# Fitting a nanobody to a fibronectin type-III domain of neogenin

A binder that lies across β-strands has to satisfy several kinds of chemistry at once. On this fibronectin type-III domain of mouse neogenin, exposed isoleucine, valine and proline side chains sit among acidic and basic residues. Covering the nonpolar patches releases water, but any polar group buried along the way needs a new partner.

Target sequence: PPKDVTVVSKEGKPRTIIVNWQPPSEANGKITGYIIYYSTDVNAEIHDWVIEPVVGNRLTHQIQELTLDTPYYFKIQARNSKGMGPMSEAVQFRTPKA

Starting nanobody: QVQLVESGGGLVQAGGSLRLSCAASGSTSNIYMMGWYRQAPGKERELVAAIFSTGIILYADSVKGRFTISRDNAKNTVYLQMNSLKPEDTAVYYCNFRLDLREGGPRYHPKYWGKGTPVTVSS

This is the structural model for those sequences.
Amino acid sequence: PPKDVTVVSKEGKPRTIIVNWQPPSEANGKITGYIIYYSTDVNAEIHDWVIEPVVGNRLTHQIQELTLDTPYYFKIQARNSKGMGPMSEAVQFRTPKA
Amino acid sequence: QVQLVESGGGLVQAGGSLRLSCAASGSTSNIYMMGWYRQAPGKERELVAAIFSTGIILYADSVKGRFTISRDNAKNTVYLQMNSLKPEDTAVYYCNFRLDLREGGPRYHPKYWGKGTPVTVSS
Repeated sequence: PPKDVTVVSKEGKPRTIIVNWQPPSEANGKITGYIIYYSTDVNAEIHDWVIEPVVGNRLTHQIQELTLDTPYYFKIQARNSKGMGPMSEAVQFRTPKA
Repeated sequence: QVQLVESGGGLVQAGGSLRLSCAASGSTSNIYMMGWYRQAPGKERELVAAIFSTGIILYADSVKGRFTISRDNAKNTVYLQMNSLKPEDTAVYYCNFRLDLREGGPRYHPKYWGKGTPVTVSS
């Protein structure tokens, strides 16, 4: 799975978060992109999570217009020529109050 | 609201092909994802393929190279061409559309599901 997953608020934009990560330790083939999943319910089935694909070899992504003062949970997986790798563990981040 | 109408399922021998279609009607602005999920008895619903408004396409590992997703944006229709079918592909296939809406407030993502179309692959 991708490693060192961190989530922070964007300065001056409390409804915007920035997700950062690093490539997985074992990449079988060239990584073609990443998929970010997020939800306010960590126990929801994965098919109910929001799906946010990220193109190319980016290691950072912004998600905008979220609800304030709300816990969000994030998982990330890499995509390569052979398919999709395992998902990271969930990372919790609560958006700030206004 | 969005209504989804699926077609194309049925019974087919292993090695055969099927093409599924799913057309959306109703309030279809801001569709960000069109896709197919499947659910076999006793198993969780799993993603088979998705196509995003950005043009990004995802496939489950088990179908990559055999299935092809495509869309016709003018008709709000998504297709799944299923080739080289295996008995393991037997499931009810559901189409799923997801919208990205922001009507002056926080972003939200309504999901709409078809009724499902059964696919049986006999050996």

Every structure and binding outcome described here is a computational prediction, with no measurement behind it. Residues are numbered sequentially along each chain, not by an antibody scheme.

In the starting model, the nanobody's CDR2 loop lays Phe52, Ile56 and Leu58 across the target's Ile35, Ile51, Pro53, Val55 and Arg79. CDR3 reaches the target's Asp48, Val50, Glu52, Glu65 and Thr67, while framework Tyr37 and Trp113 rest against the target's His47. Each variant is built on and compared with the template, meaning the best design up to that point.

## H109V

H109V is predicted to leave binding about the same. In CDR3, valine covers the target's Val50 as histidine does, and binder Arg107 gains a hydrogen bond to the target's Tyr38. This contact apparently does not need the imidazole ring. The starting design remains the template.

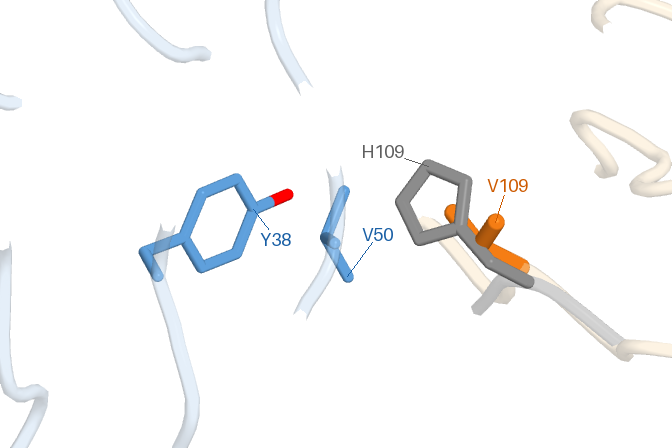
H109V beside the target's Tyr38 and Val50, with the old side chain gray, the new one orange and target residues blue. Only one of the repeated predictions is pictured each time, with dashes for its possible hydrogen bonds; the text goes by what most predictions agree on, which may be fewer bonds.

## Y32F + Y59I + R107W + H109L

Y32F + Y59I + R107W + H109L is predicted to impair binding severely, and no reliable pose emerges. In the template, both tyrosines only graze the target and His109 covers its Val50. Binder Arg107 forms a salt bridge with the target's Glu52 and lies along Glu65, backbone bonded to backbone. Bulky, neutral tryptophan may suit that acidic setting poorly, though any of the mutations could contribute.

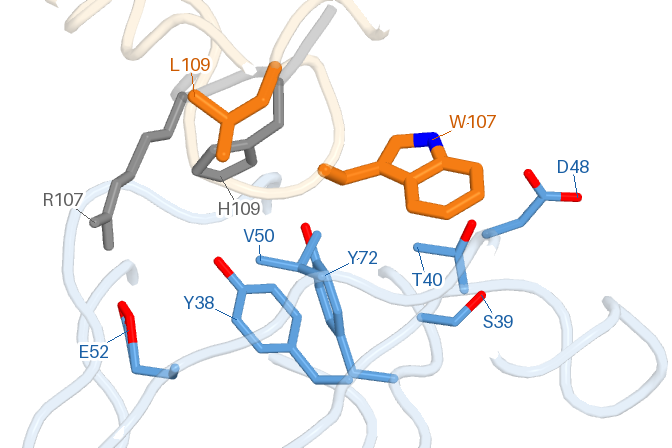
R107W and H109L, laid onto the template's pose, near the target's Tyr38, Val50 and Glu52.

## F52Y

On its own, F52Y is predicted to impair binding greatly, leaving no dependable pose. Phe52 of CDR2 sits against the target's Ile51 and Pro53, and tyrosine adds only a hydroxyl. A reasonable inference is that this snug, nonpolar spot offers neither room nor a partner for that group.

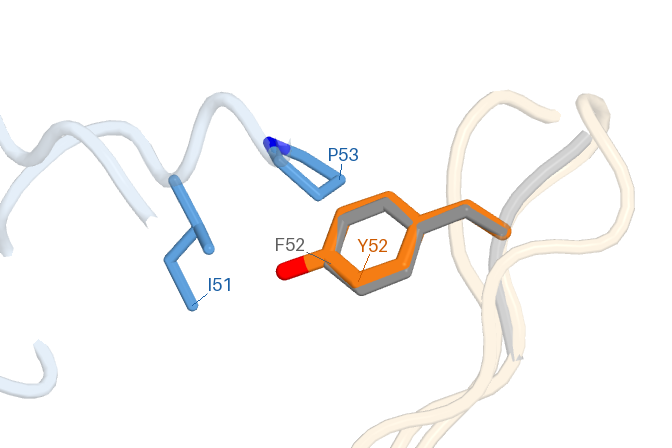
F52Y, laid onto the template's pose, with the target's Ile51 and Pro53.

## Y32N + F52P + I57F + R98I

A large impairment of binding is predicted for Y32N + F52P + I57F + R98I, whose placement is uncertain. Proline removes the ring covering the target's Ile51 and Pro53, while isoleucine cannot replace Arg98's hydrogen bonds to the target backbone at His47 and Trp49. Binder Tyr32 and Ile57 have only marginal contacts to lose. The preceding variant makes position 52 a natural suspect.

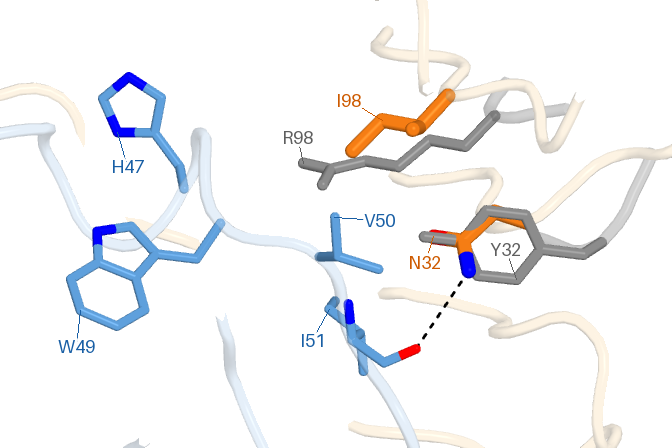
R98I and Y32N near the target's His47, Trp49, Val50 and Ile51.

## L58N + Y59N + R102Y + P106R

L58N + Y59N + R102Y + P106R is also predicted to impair binding sharply, with no credible pose. Polar asparagine replaces the leucine lying against the target's Ile35 and Arg79, which may be costly. CDR3 loses the charge that pairs with the target's Glu65 and receives a long arginine where proline meets the target's Thr67. These effects cannot be separated.

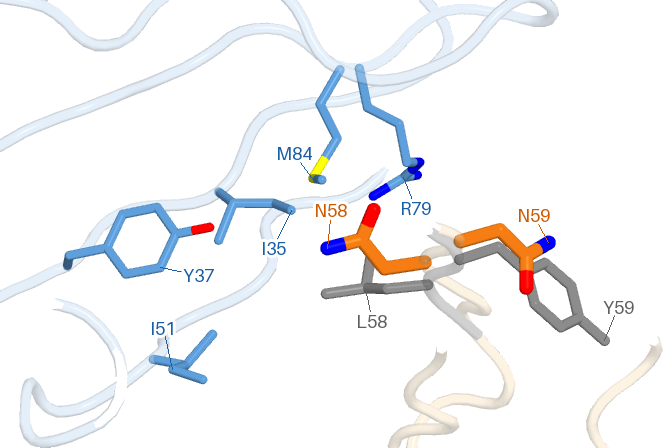
L58N and Y59N near the target's Ile35, Arg79 and Met84.

## I56L + R98Q + P106T + K111R

I56L + R98Q + P106T + K111R is predicted to impair binding. Binder Leu56 keeps the target's Pro53 but loses Val55, while Thr106 still meets Thr67. Gln98 gives up the bonds to the target backbone at His47 and Trp49, and Arg111 takes them over. Despite new hydrogen bonds elsewhere, binder Met33 leaves the target's Ile51 and the Arg107 salt bridge disappears. Thinner nonpolar coverage may be part of the cost.

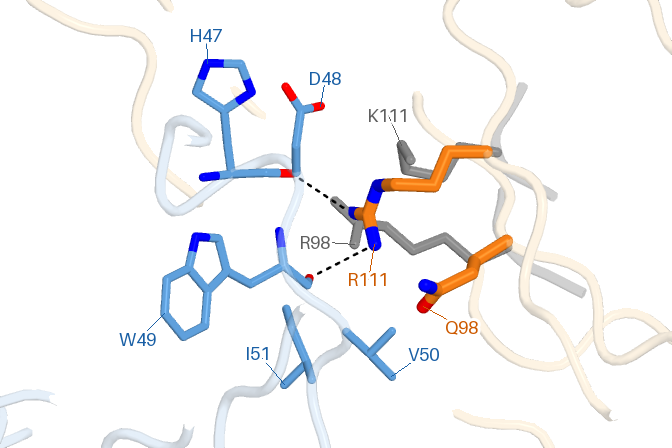
K111R and R98Q beside the target's His47, Asp48 and Trp49.

## P106S

P106S is predicted to improve binding. Where proline simply rests on the target's Thr67, serine forms hydrogen bonds with both Thr67 and Arg15. A small polar residue seems well matched to these polar loop residues, and the gain comes even though binder Arg107 loses its salt bridge to the target's Glu52. This variant becomes the template.

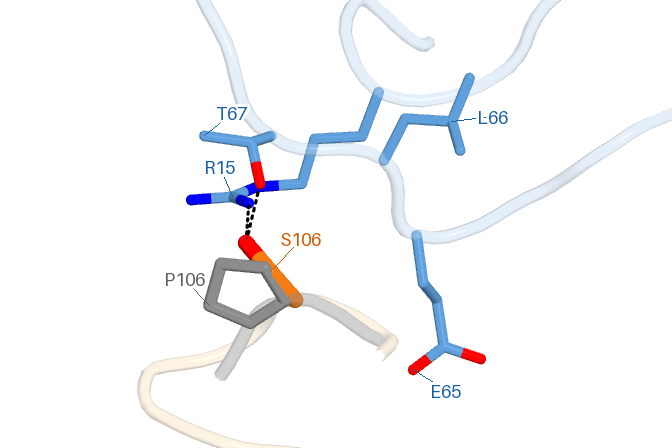
P106S with the target's Arg15, Glu65, Leu66 and Thr67.

## R98D + D100N + R102Y

Predicted binding is essentially unchanged by R98D + D100N + R102Y. Binder Asp98 drops the bonds to the target backbone, position 100 stays free of lasting contacts, and Tyr102 lies against the target's Glu65 without a salt bridge. Meanwhile, binder Tyr32 bonds to the target's Glu52 and Ile51 backbone, and the Gly104 backbone reaches its Arg15. Gains may offset losses, so neither arginine appears indispensable. The template stays as it is.

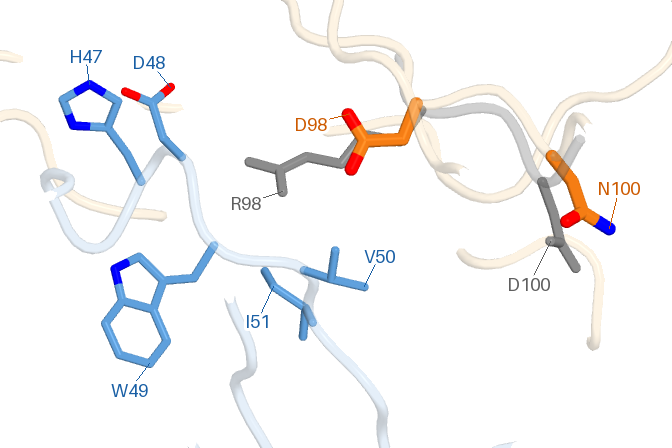
R98D and D100N near the target's His47, Asp48 and Trp49.

## Y59D

Y59D makes no appreciable difference to predicted binding and is not adopted. Either side chain at this CDR2 position only brushes the target's Met84, and binder Lys64 loses a bond to the target backbone at Ser81. Tolerance of such a drastic swap suggests that position 59 contributes little.

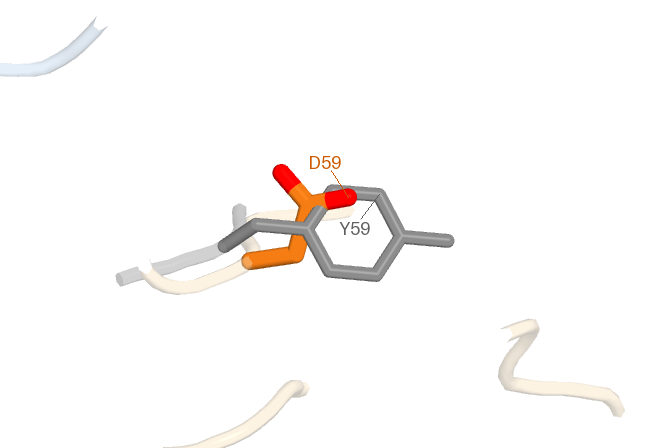
Y59D, with no target residue near enough to be drawn.

## F52R + Y59F + R102K

F52R + Y59F + R102K is predicted to impair binding heavily. Binder Lys102 preserves the salt bridge to the target's Glu65, and Phe59 remains peripheral. Arg52, however, abandons the target's Ile51 and only skims Glu52 and Pro53, so the nearby acid gives it no salt bridge. Losing the phenyl ring is the likeliest cause, and added contacts from binder Tyr32 do not compensate.

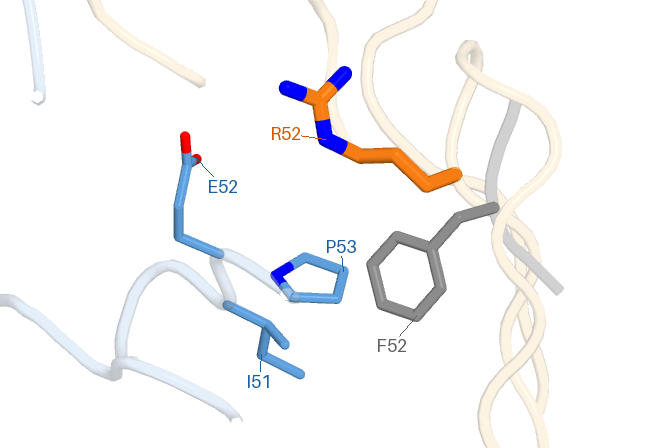
F52R beside the target's Ile51, Glu52 and Pro53.

## R98F + S106Y + R107D + H109V

With R98F + S106Y + R107D + H109V, binding is predicted to be greatly impaired and the pose is unresolved. The mutations remove the side chains that bond to the target's Arg15, Thr67 and backbone at His47 and Trp49. Binder Asp107 also brings negative charge toward the target's Glu65, where repulsion is plausible. H109V, neutral earlier, is the least likely cause.

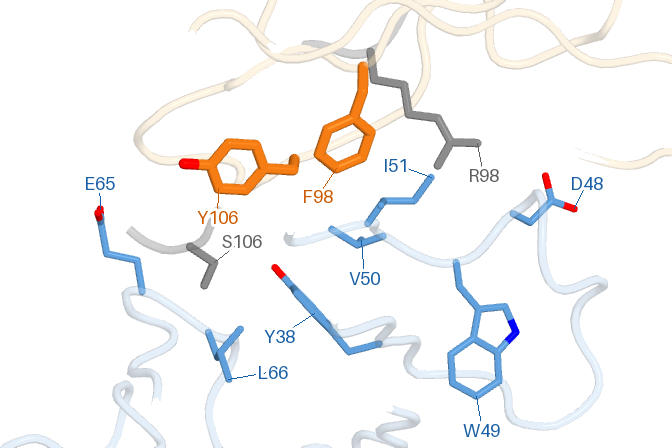
S106Y and R98F, laid onto the template's pose, with the target's Trp49, Val50, Glu65 and Leu66.

## L58I + R102L + S106Y

L58I + R102L + S106Y is predicted to impair binding. Binder Ile58 retains the target's Ile35 and Arg79 and adds Met84. Leu102 touches the target's Glu65 but cannot pair with its charge, and Tyr106 spreads over Arg15, Leu66 and Thr67 without serine's hydrogen bonds. Extra surface contact does not seem to repay the lost polar interactions.

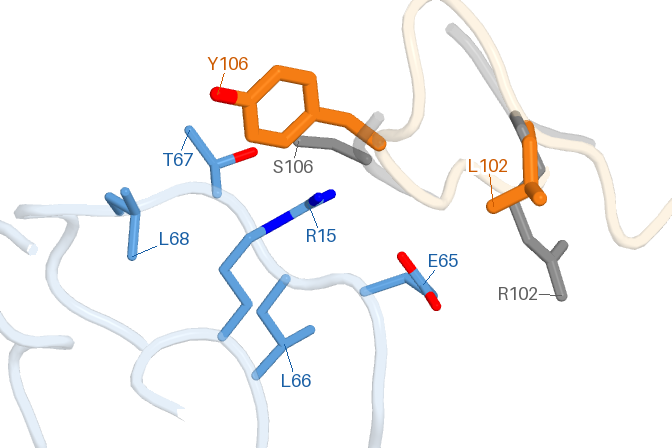
S106Y and R102L with the target's Arg15, Glu65, Leu66 and Thr67.

## T28V + D100I + Y108L + H109V

T28V + D100I + Y108L + H109V is predicted to improve binding. Binder positions 28 and 100 make no persistent contact before or after, Leu108 just reaches the target's Thr67, and Val109 keeps Val50 covered. Elsewhere, binder Tyr32 bonds to the target's Ile51 backbone and Glu52, and Gly104 to Arg15, while Met33 and Lys64 lose contacts. The same new bonds appear in an earlier neutral variant, so they do not fully explain the gain. All four mutations enter the template.

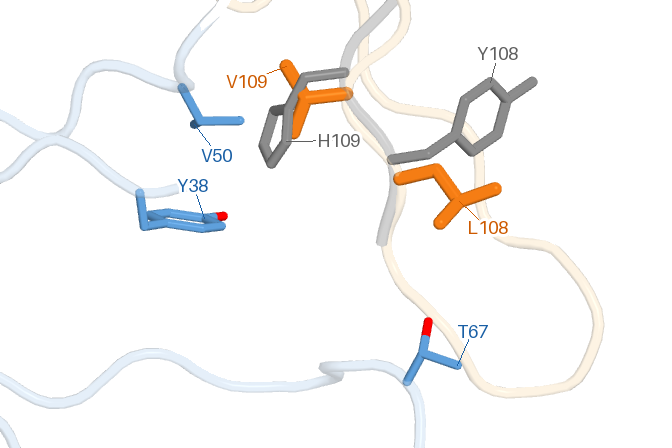
H109V and Y108L with the target's Tyr38, Val50 and Thr67.

## L58F + Y59G + G104S + G105A

The prediction for L58F + Y59G + G104S + G105A is severely impaired binding, without a trustworthy pose. In the template, both CDR3 glycines bond through their backbones to the target's Arg15, and adding side chains may disfavor that loop shape. Phenylalanine could also crowd the leucine's place against the target's Ile35 and Arg79, while Gly59 may loosen CDR2.

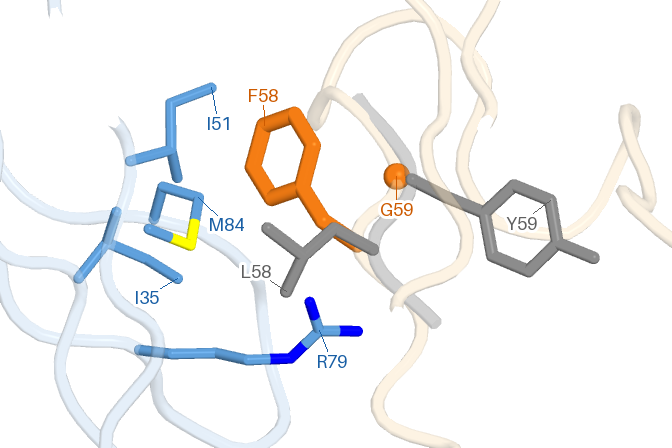
L58F and Y59G near the target's Ile35, Arg79 and Met84.

## Y32N + F52W + L108V + K111R

Y32N + F52W + L108V + K111R is predicted to impair binding markedly, and the nanobody shifts position. Binder Trp52 meets the target's His47 and Ile51 instead of Ile51 and Pro53, and Ile56 also leaves Pro53. Asn32 keeps the bond to the target backbone but loses Glu52, while Val108 makes no lasting contact. The larger ring may force the shift, which a new salt bridge from Arg111 to the target's Asp48 does not redeem.

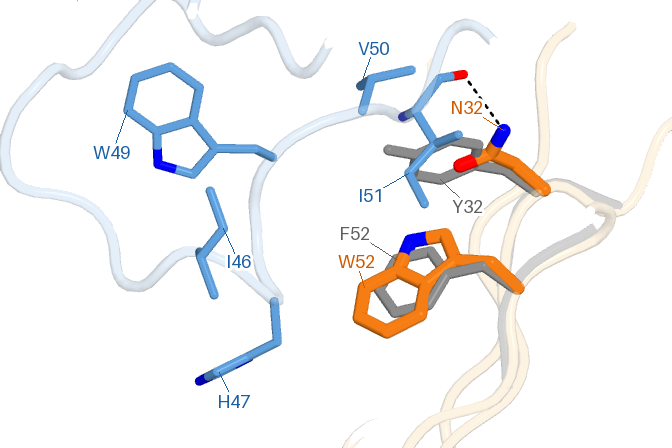
F52W and Y32N, with the old binder laid onto the new pose, near the target's His47, Val50 and Ile51.

## T54S + R98D + L101R

Binding is predicted to improve with T54S + R98D + L101R. None of the new residues holds a sustained contact with the target, and Asp98 gives up arginine's bonds to the target backbone at His47 and Trp49. The contacts do not explain this result, although an effect on loop shape is possible. All three mutations are carried forward.

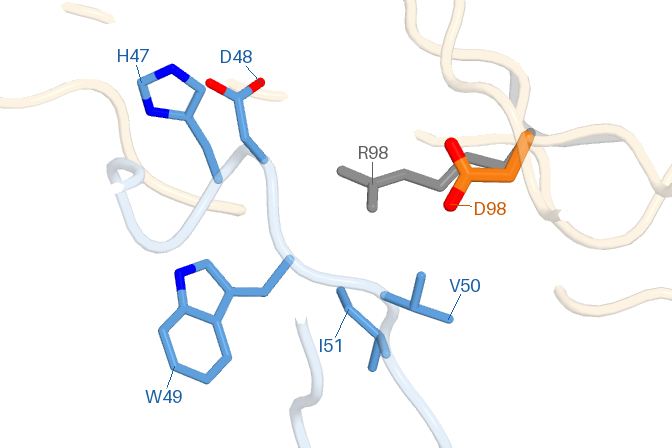
R98D near the target's His47, Asp48 and Trp49.

## Y32R + R102Y + L108R + P110E

Y32R + R102Y + L108R + P110E is predicted to impair binding. In CDR1, Arg32 keeps the bond to the target's Ile51 backbone and forms a salt bridge with Glu52. However, binder Tyr102 scarcely reaches the target's Glu65, Arg108 and Glu110 find no partner, and Ser106 loses its bond to the target's Thr67. A looser CDR3 may outweigh the new ion pair.

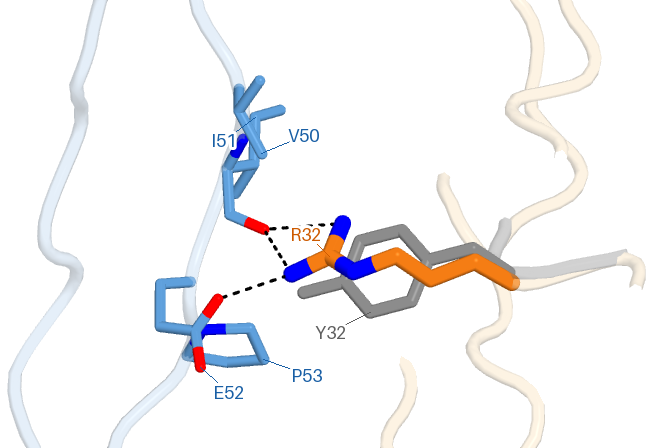
Y32R with the target's Val50, Ile51, Glu52 and Pro53.

## L58N + R107S + K111R

L58N + R107S + K111R is predicted to impair binding drastically, and no pose can be assigned with confidence. Asparagine again replaces the nonpolar side chain against the target's Ile35 and Arg79. Serine could in principle keep Arg107's backbone bond, but offers far less surface to the target's Glu65. Either loss could matter, as could the swap of Lys111 beside the target's Asp48.

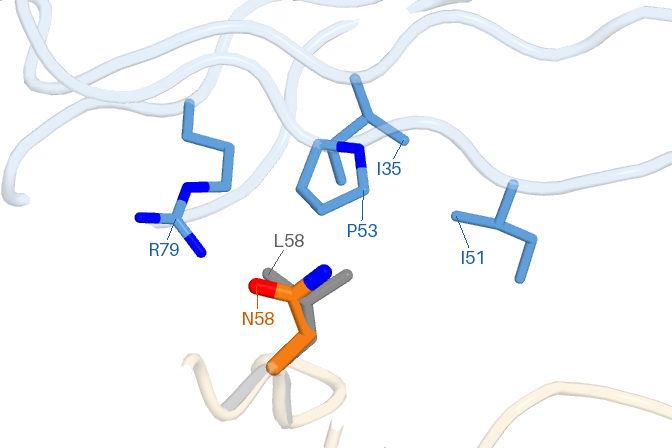
L58N, laid onto the template's pose, near the target's Ile35 and Arg79.

## L58I + Y59I + R102A

L58I + Y59I + R102A is predicted to impair binding. Binder Ile58 keeps the target's Ile35 but trades Arg79 for Met84, and Ile59 stays marginal. Ala102 is too short to reach the target's Glu65 and has no charge to pair with it. The cost probably comes from position 58, position 102 or both.

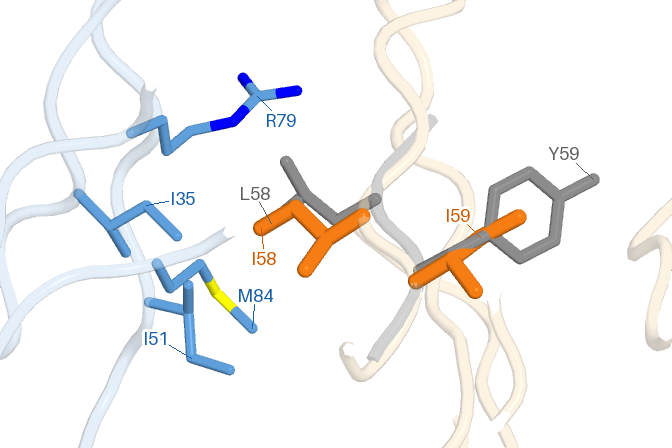
L58I and Y59I near the target's Ile35, Arg79 and Met84.

## The resulting design

The best design carries T28V + T54S + R98D + D100I + L101R + P106S + Y108L + H109V. It is predicted to bind far better than the starting nanobody, with a confidently modelled interface.

Final nanobody: QVQLVESGGGLVQAGGSLRLSCAASGSVSNIYMMGWYRQAPGKERELVAAIFSSGIILYADSVKGRFTISRDNAKNTVYLQMNSLKPEDTAVYYCNFDLIRREGGSRLVPKYWGKGTPVTVSS

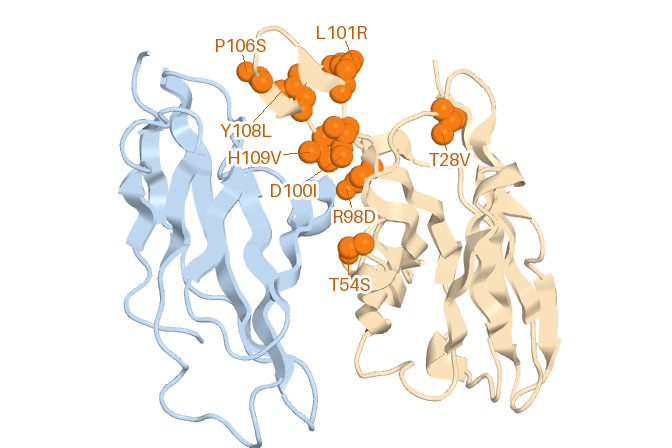
The whole final complex, with the target pale blue, the binder pale orange and side chains that differ from the start as orange spheres.

## What this target wants from a binder

The predictions favor a closely fitted nonpolar CDR2. Phenylalanine at binder position 52, against the target's Ile51 and Pro53, has the clearest support, since even an added hydroxyl is costly. Ile56 and Leu58 extend this surface to the target's Val55, Ile35 and Arg79. Replacing either accompanies weaker predicted binding, though always alongside other mutations.

In CDR3, the predictions favor small, polar Ser106 facing the target's Arg15 and Thr67, the only improvement traced to a single mutation. They also support keeping Gly104 and Gly105 for backbone bonds to Arg15, and Arg107 along the target's Glu65. Binder Arg102 pairs with that glutamate, although one variant loses the pairing at no net cost.

Around these sit binder Tyr32, bonded to the target's Ile51 backbone and Glu52, valine or histidine at 109 over Val50, Lys111 against Asp48, and framework Tyr37, Arg45 and Trp113 against His47. Binder position 59 appears tolerant, and position 98 does not need arginine.

The predictions argue against polar, charged or larger residues at 52 and, less directly, against asparagine at 58, bulk at 104 to 106, and replacing Arg107. A new salt bridge is unlikely to help if the existing fit is lost in making it.